Student: Which surface of the target does this minibinder cover? The target is a DUF309 domain-containing protein from Verrucomicrobiota.

Target sequence: MWFFGQETLGCQKPDIHTKILTVSHKTGWINQRVAHLEGKTRDARFLGFFECFNAGEYYEAHDVLEDLWLESRNHPDANFYKALIQLAGGFVHLTMHENPKWPAAGPRLRPAHTLFSKARAYLGDYPDFHHGLDLTKTKRLIDQWCGHLEEGEFNENPLGKVETPTLQVE

Starting binder, 82 residues: MSESFSPEERRMLEKVREKIERLEKAAKQGDPQEKREVAELRAAFDAYVRTGSEEDKRALADLLEESIDLEMLQFAAFLRQQ

Backbone model:
């Protein structure tokens, strides 16, 4: 299996070509991934985040929204995008945890909890409903996944044992 | 780079240094918290390069493990195994 991440994913070794993450390389891949979402009221990369996240494509979700965030560094929504990117990053860590596909990653449960906690804090600066996303529910989801990690004493990966979450944008 | 680091570790340090430089460039446009986070990572990196101490090694590994970047994670794992 190959990309991903990056390089496309990931995978793929750099597949000779893919895992080198440059702005133009990511932008081309991201444009293809969200092309069907162009022309809507919200940015295609914002919508694409939720599509990837809900499909369990957490590295892709992270990269798609990061592309928008890099253009939005001075925007009032910069930290809102950052929070969602960190949420996906937490799930990337859970995916990588002691995973043979990611042999250098090792234990990732505490780093995932750290990113969830940072995301939770950033969301606190935004209204309970923001850009079509229910942030009360989003913060509750984060709290639940932090709780799963704590209940397992950072020894059990809840991903694959607990129903995976979705986020709905209206 | 200190001669106390093996050639393998020197290569990993160089890769991580380059990634930190990219983060620093991006953080110039970031909010104050992002700037502090990148500065903290840079400071921990520079301290470990300077001293090689166990205290500085642990501090750097802790910060690298917050990344989803594979090369940073690989170096953190290397640091933990030493």
């Amino acid at each position: 299996m190959w990309f991903f991440g990056q390089e496309t994913l990931g995978c793929q070794k750099p597949d000779i070509h893919t895992k080198i993450l440059t702005v133009s390389h990511k932008t081309g891949w991201i444009n293809q991934r969200v092309a069907h979402l162009e022309g809507k009221t919200r940015d295609a990369r914002f919508l694409g985040f939720f599509e990837c996240f809900n499909a369990g494509e957490y590295y892709e979700a992270h990269d798609v929204l990061e592309d928008l965030w890099l253009e939005s560094r001075n925007h009032p929504d910069a930290n809102f995008y950052k929070a969602l990117i960190q949420l996906a990053g937490g799930f990337v860590h859970l995916t990588m945890h002691e995973n043979p596909k990611w042999p250098a990653a090792g234990p990732r449960l505490r780093p995932a909890h750290t990113l969830f906690s940072k995301a939770r804090a950033y969301l606190g600066d935004y209204p309970d409903f923001h850009h079509g996303l229910d942030l009360t529910k989003t913060k509750r989801l984060i709290d639940q996944w932090c709780g799963h990690l704590e209940e397992g004493e950072f020894n059990e990966n809840p991903l694959g044992k607990v129903e995976t979450p979705t986020l709905q944008v209206e | 780079m200190s001669e106390s680091f093996s050639p393998e570790e020197r290569r990993m340090l160089e890769k991580v240094r380059e990634k930190i430089e990219r983060l620093e460039k991006a953080a110039k446009q970031g909010d104050p918290q992002e700037k502090r986070e990148v500065a903290e990572l840079r400071a921990a990196f520079d301290a470990y390069v300077r001293t090689g101490s166990e205290e500085d090694k642990r501090a750097l590994a802790d910060l690298l493990e917050e990344s989803i970047d594979l090369e940073m994670l690989q170096f953190a794992a290397f640091l933990r195994q030493q």

Tutor: A stretch of helices and neighbouring loops. Binder I68 sits against target H62, G89, V92 and H93. Binder helix 2 faces the target's basic R73, K82 and K118, helix 3 reaches R108, and helix 4 lies along M96, W102 and A104. All structures and outcomes here come from computation, with no lab measurement.

Student: The first candidate has Q to K at position 29, where helix 1 rests against target R73, and I to M at position 68, that loop residue beside target V92. Is it a poorer binder than its parent, the best design so far?

Tutor: Yes, it is predicted to be poorer, and has no reliable placement. Lysine may repel R73, or flexible methionine may fit less well than isoleucine. Neither change is kept.

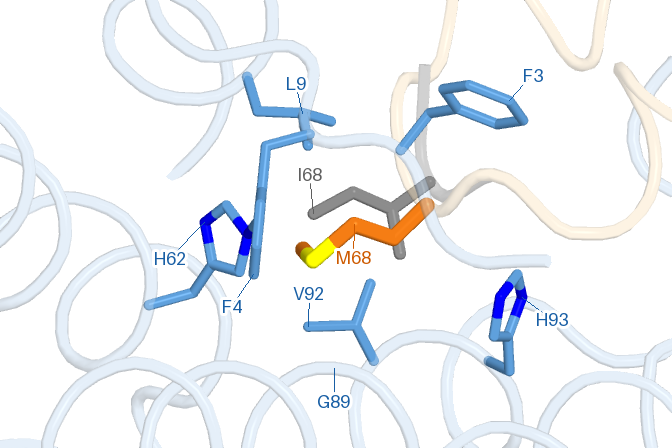
I to M at position 68 near target H62, G89, V92 and H93, with the old side chain gray, the new one orange and target residues blue. Here and below, any dashes link polar atoms that lie close in one sampled model; the text goes by what most predictions agree on, which may be fewer bonds.

Student: Binder Q33 touches target Y122, E34 touches W69 and pairs with R73, and L73 meets M96. What do Q to N at position 33, E to D at position 34 and L to K at position 73 do to affinity?

Tutor: They lower predicted affinity sharply, leaving the binding mode uncertain. Shorter side chains may miss their partners, and lysine puts charge against nonpolar M96, but the causes are inseparable. The parent stays.

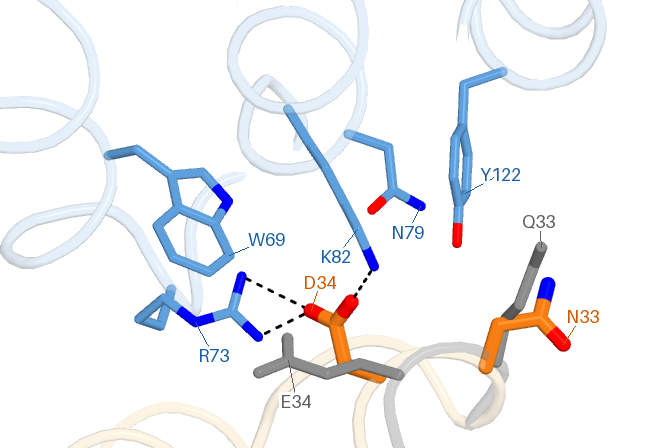
E to D at position 34 and Q to N at position 33, with target W69, R73, K82 and Y122.

Student: Next come A to R at position 59, which has no steady contact; E to D at position 65, which rests against target R108 with a backbone hydrogen bond; and I to V at position 68. Does this candidate retain less affinity?

Tutor: No, it is predicted to hold more, and becomes the parent. The binder shifts, D65 forms a salt bridge with target R108, and V68 keeps isoleucine's partners. Binder R59 makes no lasting contact. The bridge plausibly helps, though no change is isolated.

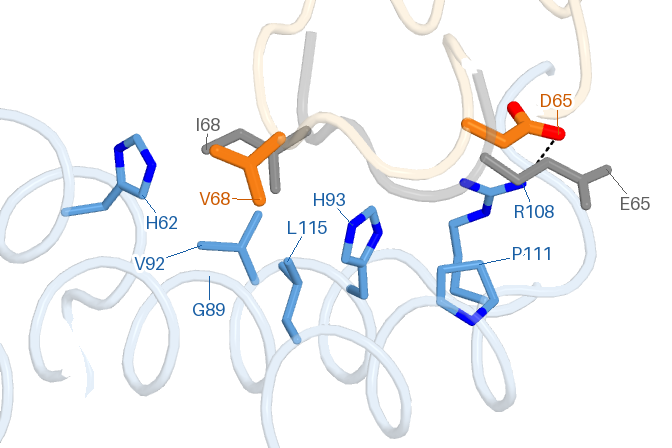
I to V at position 68 and E to D at position 65, with target H62, V92, H93 and R108.

Student: Binder E34 now bridges target R73 and K82, while binder L73 touches H93 and M96. Evaluate E to P at position 34 with L to Q at position 73.

Tutor: Predicted affinity falls steeply, so both are dropped. No dependable complex emerges. Proline removes the charge and may disrupt helix 2, while glutamine makes a nonpolar contact polar. Either could be responsible.

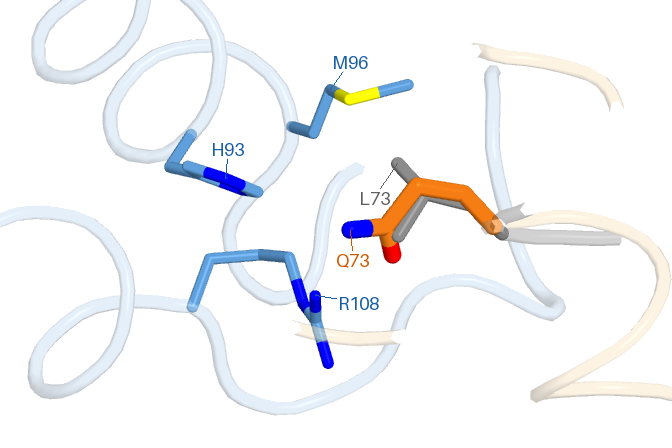
L to Q at position 73, laid onto the parent's pose, with target H93, M96 and R108.

Student: Binder L70, in helix 4, touches target M96. Does L to E at position 70 make a poorer binder?

Tutor: No, a roughly equivalent one in the prediction, and the parent stays. The binder moves, and E70 lies against target W2 and hydrogen-bonds to it, perhaps offsetting the lost contact.

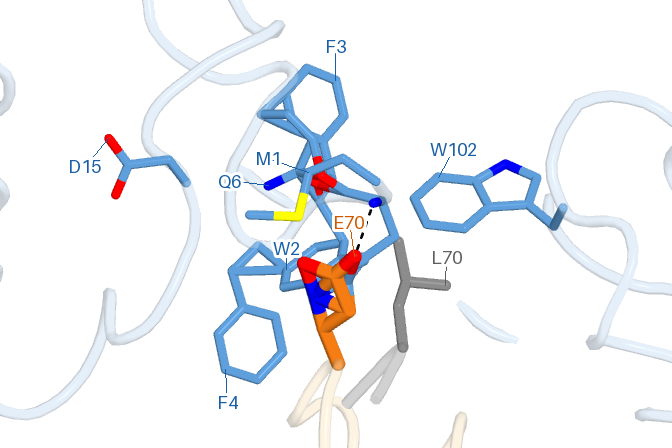
L to E at position 70, with target W2, F3 and W102.

Student: Tell me what L to E at position 70 does alongside A to L at position 76, a helix 4 residue without steady contact.

Tutor: The pair raises predicted affinity and is carried forward. E70 grazes target W102, and L76 grazes R108. In the shifted pose, binder E66 replaces S67 in a backbone hydrogen bond to target H93, and binder L73 loses H93. Since E70 alone is neutral, leucine or the combination probably matters, although such light contacts explain little.

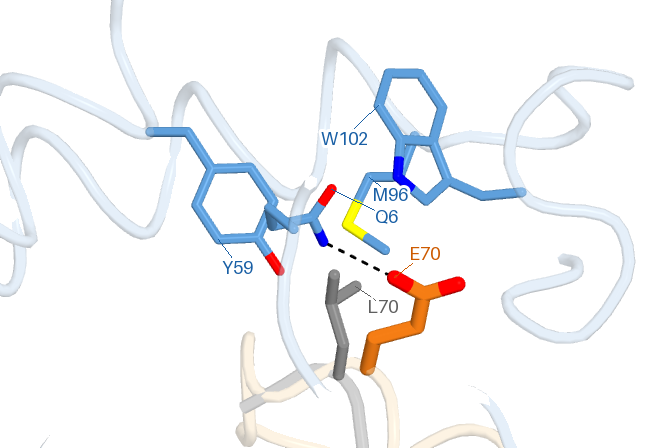
L to E at position 70, with target Y59, M96 and W102.

Student: Binder Q29 touches target R73 and hydrogen-bonds to N74; D65 holds R108 by a salt bridge and backbone hydrogen bond. Is less affinity retained with Q to K at position 29 and D to M at position 65?

Tutor: Yes, far less is predicted, with no trustworthy pose, and the parent stands. Methionine cannot form the bridge, and lysine again brings positive charge toward target R73. Both K29 candidates lose, but each carries another change.

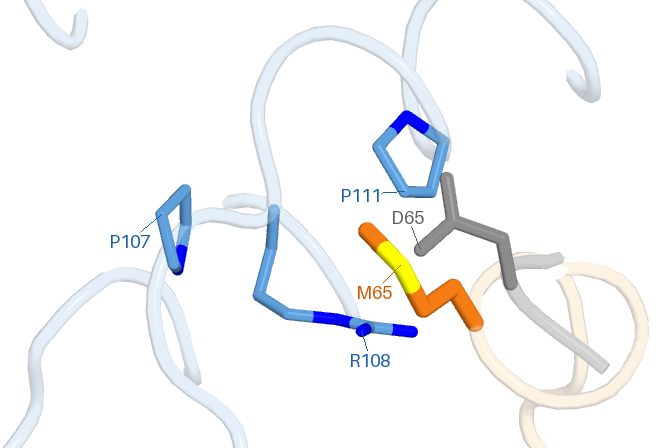
D to M at position 65, with target P107, R108 and P111.

Student: Binder M72, in helix 4, has no steady target contact. Evaluate M to H at position 72.

Tutor: Computed affinity decreases greatly, and methionine stays. The binder shifts, yet H72 makes no stable contact either, so contacts don't explain it. Methionine might support the binder's own fold.

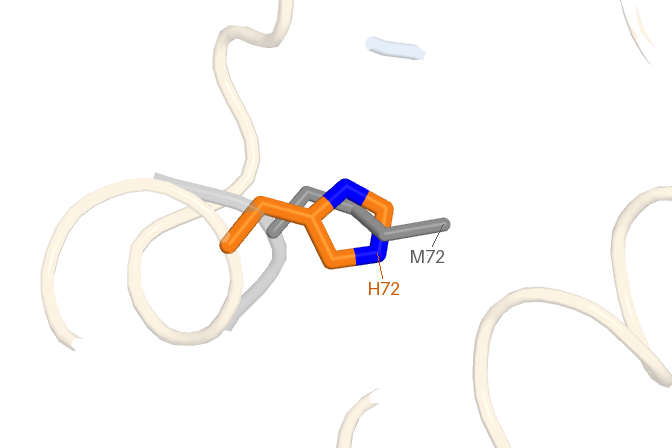
M to H at position 72, with no target residue close enough to draw.

Student: Binder D65 pairs with target R108. V68 sits against H62, G89, V92 and H93, its backbone bonded to Y59. Do D to Q at position 65 and V to I at position 68 give a poorer binder?

Tutor: No, the prediction is about equal, so the parent remains. Q65 keeps the backbone bond to target R108 and swaps the salt bridge for a hydrogen bond. With the binder repositioned, I68 touches Y59, H62, V92 and H93, and E66 gains target L115. A neutral polar partner for R108 seems acceptable, at least in this pairing.

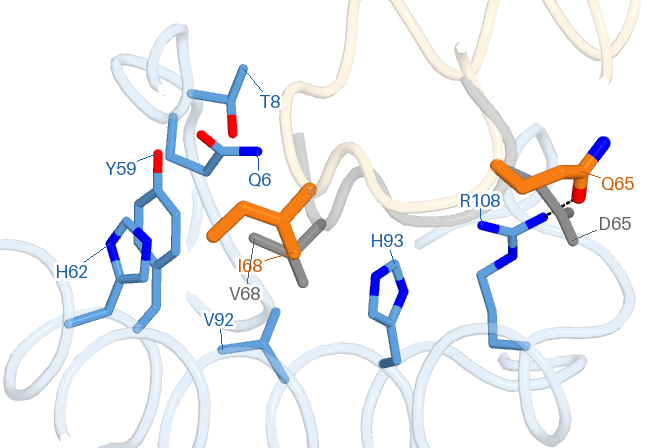
V to I at position 68 and D to Q at position 65, with target Y59, H62, V92, H93 and R108.

Student: Binder K15, in helix 1, has no regular partner, and E37 only brushes target K118. What do K to R at position 15 and E to D at position 37 do to affinity?

Tutor: They lower it in the model and are discarded. Neither new residue holds a contact, although the binder shifts so that L23 meets target F3, and D31 and E34 bridge K82. Aspartate may be too short to reach K118, but that contact is faint and the explanation tentative.

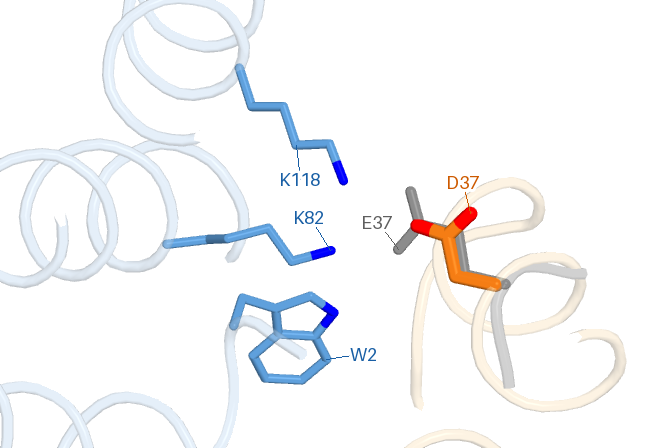
E to D at position 37, with target W2, K82 and K118.

Student: Binder E66 touches target T114, bridges K118 and bonds through its backbone to H93. Is less affinity retained with E to I at position 66, V to E at position 68, beside target V92, and K to Y at the uninvolved position 15?

Tutor: Yes, less is predicted, so the parent stays. The pose changes: Y15 meets target I16, K19, I20 and H25, I66 touches P111 and T114, and E68 contacts H62, Q86 and L115. The loop gives up K118, G89, V92 and H93, and binder D31 loses a hydrogen bond to N79. The new contacts apparently cannot compensate.

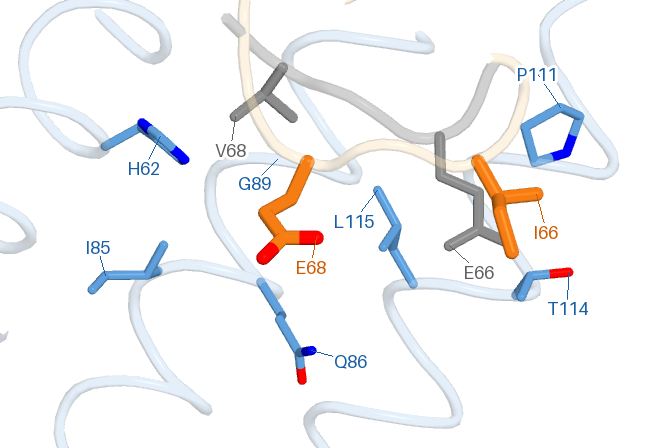
V to E at position 68 and E to I at position 66, the parent laid onto the new pose, with target H62, Q86, P111, T114 and L115.

Student: Binder L63, in helix 3, makes no steady target contact. Evaluate L to A at position 63.

Tutor: Predicted affinity increases, giving a new parent. Alanine has no steady contact either, but the binder resettles, and its D31 bridges target K82 and both touches and hydrogen-bonds to Y122. The smaller side chain may act indirectly by letting the helices adjust.

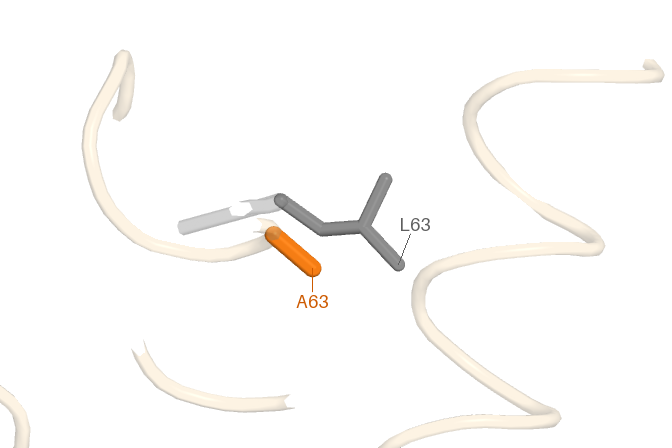
L to A at position 63, with no target residue near enough to show.

Student: Binder R22 has no steady partner, G30 skims target R73, and D65 holds R108. Do R to F at position 22, G to E at position 30 and D to I at position 65 make a poorer binder?

Tutor: Yes, much poorer by prediction, with no credible placement; none is kept. Isoleucine, like methionine, offers R108 no polar side chain, though losing glycine could also strain the loop.

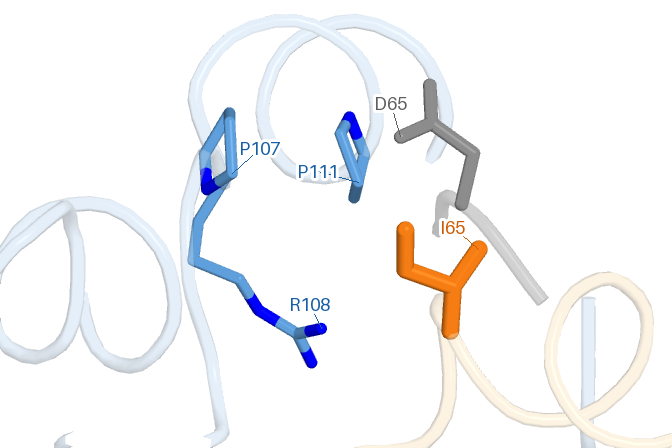
D to I at position 65, with target P107, R108 and P111.

Student: Binder L23, in helix 1, has no lasting contact in this parent. What does L to Q at position 23 do to affinity?

Tutor: It leaves predicted affinity about unchanged, and leucine stays. Glutamine finds no partner either, which probably explains the tolerance.

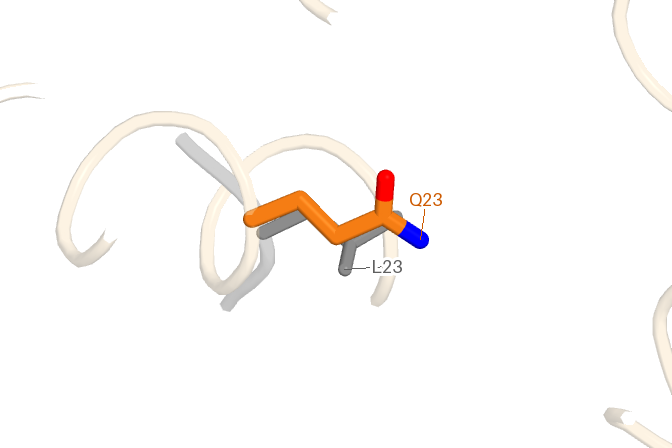
L to Q at position 23, with no target residue within drawing range.

Student: Binder E70 lightly touches target Y59 and W102. Does E to K at position 70 retain less affinity?

Tutor: No, it is expected to hold more, and becomes the parent. K70 lies against both aromatic residues. As the binder shifts, S67 regains its backbone bond to target H93, Q74 trades A104 for P103, and L76 reaches A105. Lysine's long chain and positive tip may suit aromatic rings better than leucine or glutamate do.

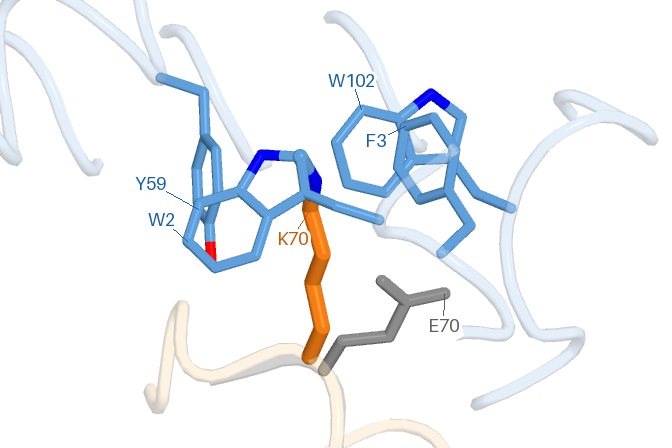
E to K at position 70, with target Y59 and W102.

Student: Binder E34 touches target W69 and bridges R73 and K82, while E37 bridges K118. Evaluate E to R at position 34 with E to Y at position 37.

Tutor: Predicted affinity decreases drastically, no convincing pose remains, and both are rejected. Removing these acids and adding a positive charge opposite basic residues is the likely cause.

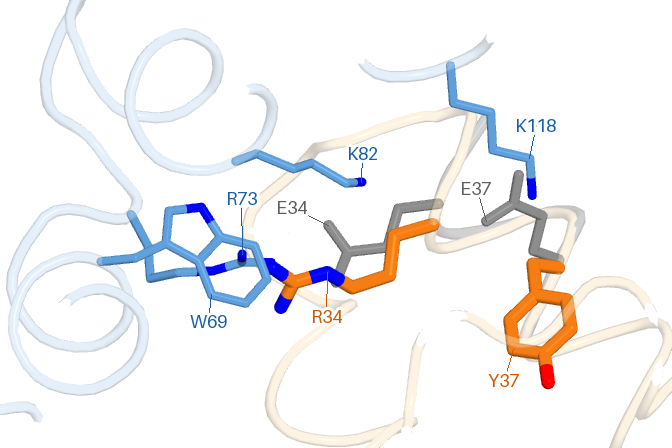
E to R at position 34 and E to Y at position 37, laid onto the parent's pose, with target W69, R73, K82 and K118.

Student: Which design is best overall?

Tutor: The parent with K70, which also carries R59, A63, D65, V68 and L76. It is predicted to bind far better than the start, with a confidently modelled interface.

Final sequence: MSESFSPEERRMLEKVREKIERLEKAAKQGDPQEKREVAELRAAFDAYVRTGSEEDKRRLADALDESVDKEMLQFLAFLRQQ

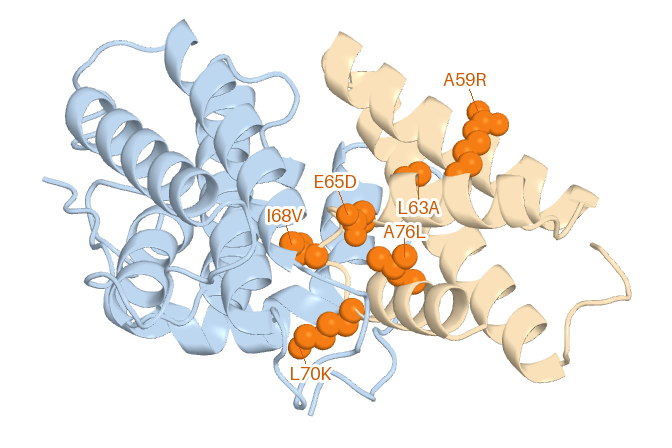
The final complex, with the target pale blue, the binder pale orange and side chains differing from the start as orange spheres.

Student: What does this target want from a binder?

Tutor: The predictions favor acids facing its basic residues: binder D31 and E34 at target K82, E34 also at R73, and E37 and E66 at K118. Binder position 65 suits aspartate, or possibly glutamine, against target R108. Position 68 suits valine or isoleucine against target H62, V92 and H93, with its loop making backbone hydrogen bonds to Y59 and H93. Along helix 4, they favor K70 against target Y59 and W102, L73 against M96, and L76 near A105.

They discourage positive charge at binder positions 29 and 34, shorter acids at 34 and 37, nonpolar residues at 65 and 66, glutamate at 68, and polar residues at 73, although all those warnings come from combined changes. Positions without target contacts matter too: single changes favor alanine over leucine at 63, and methionine over histidine at 72.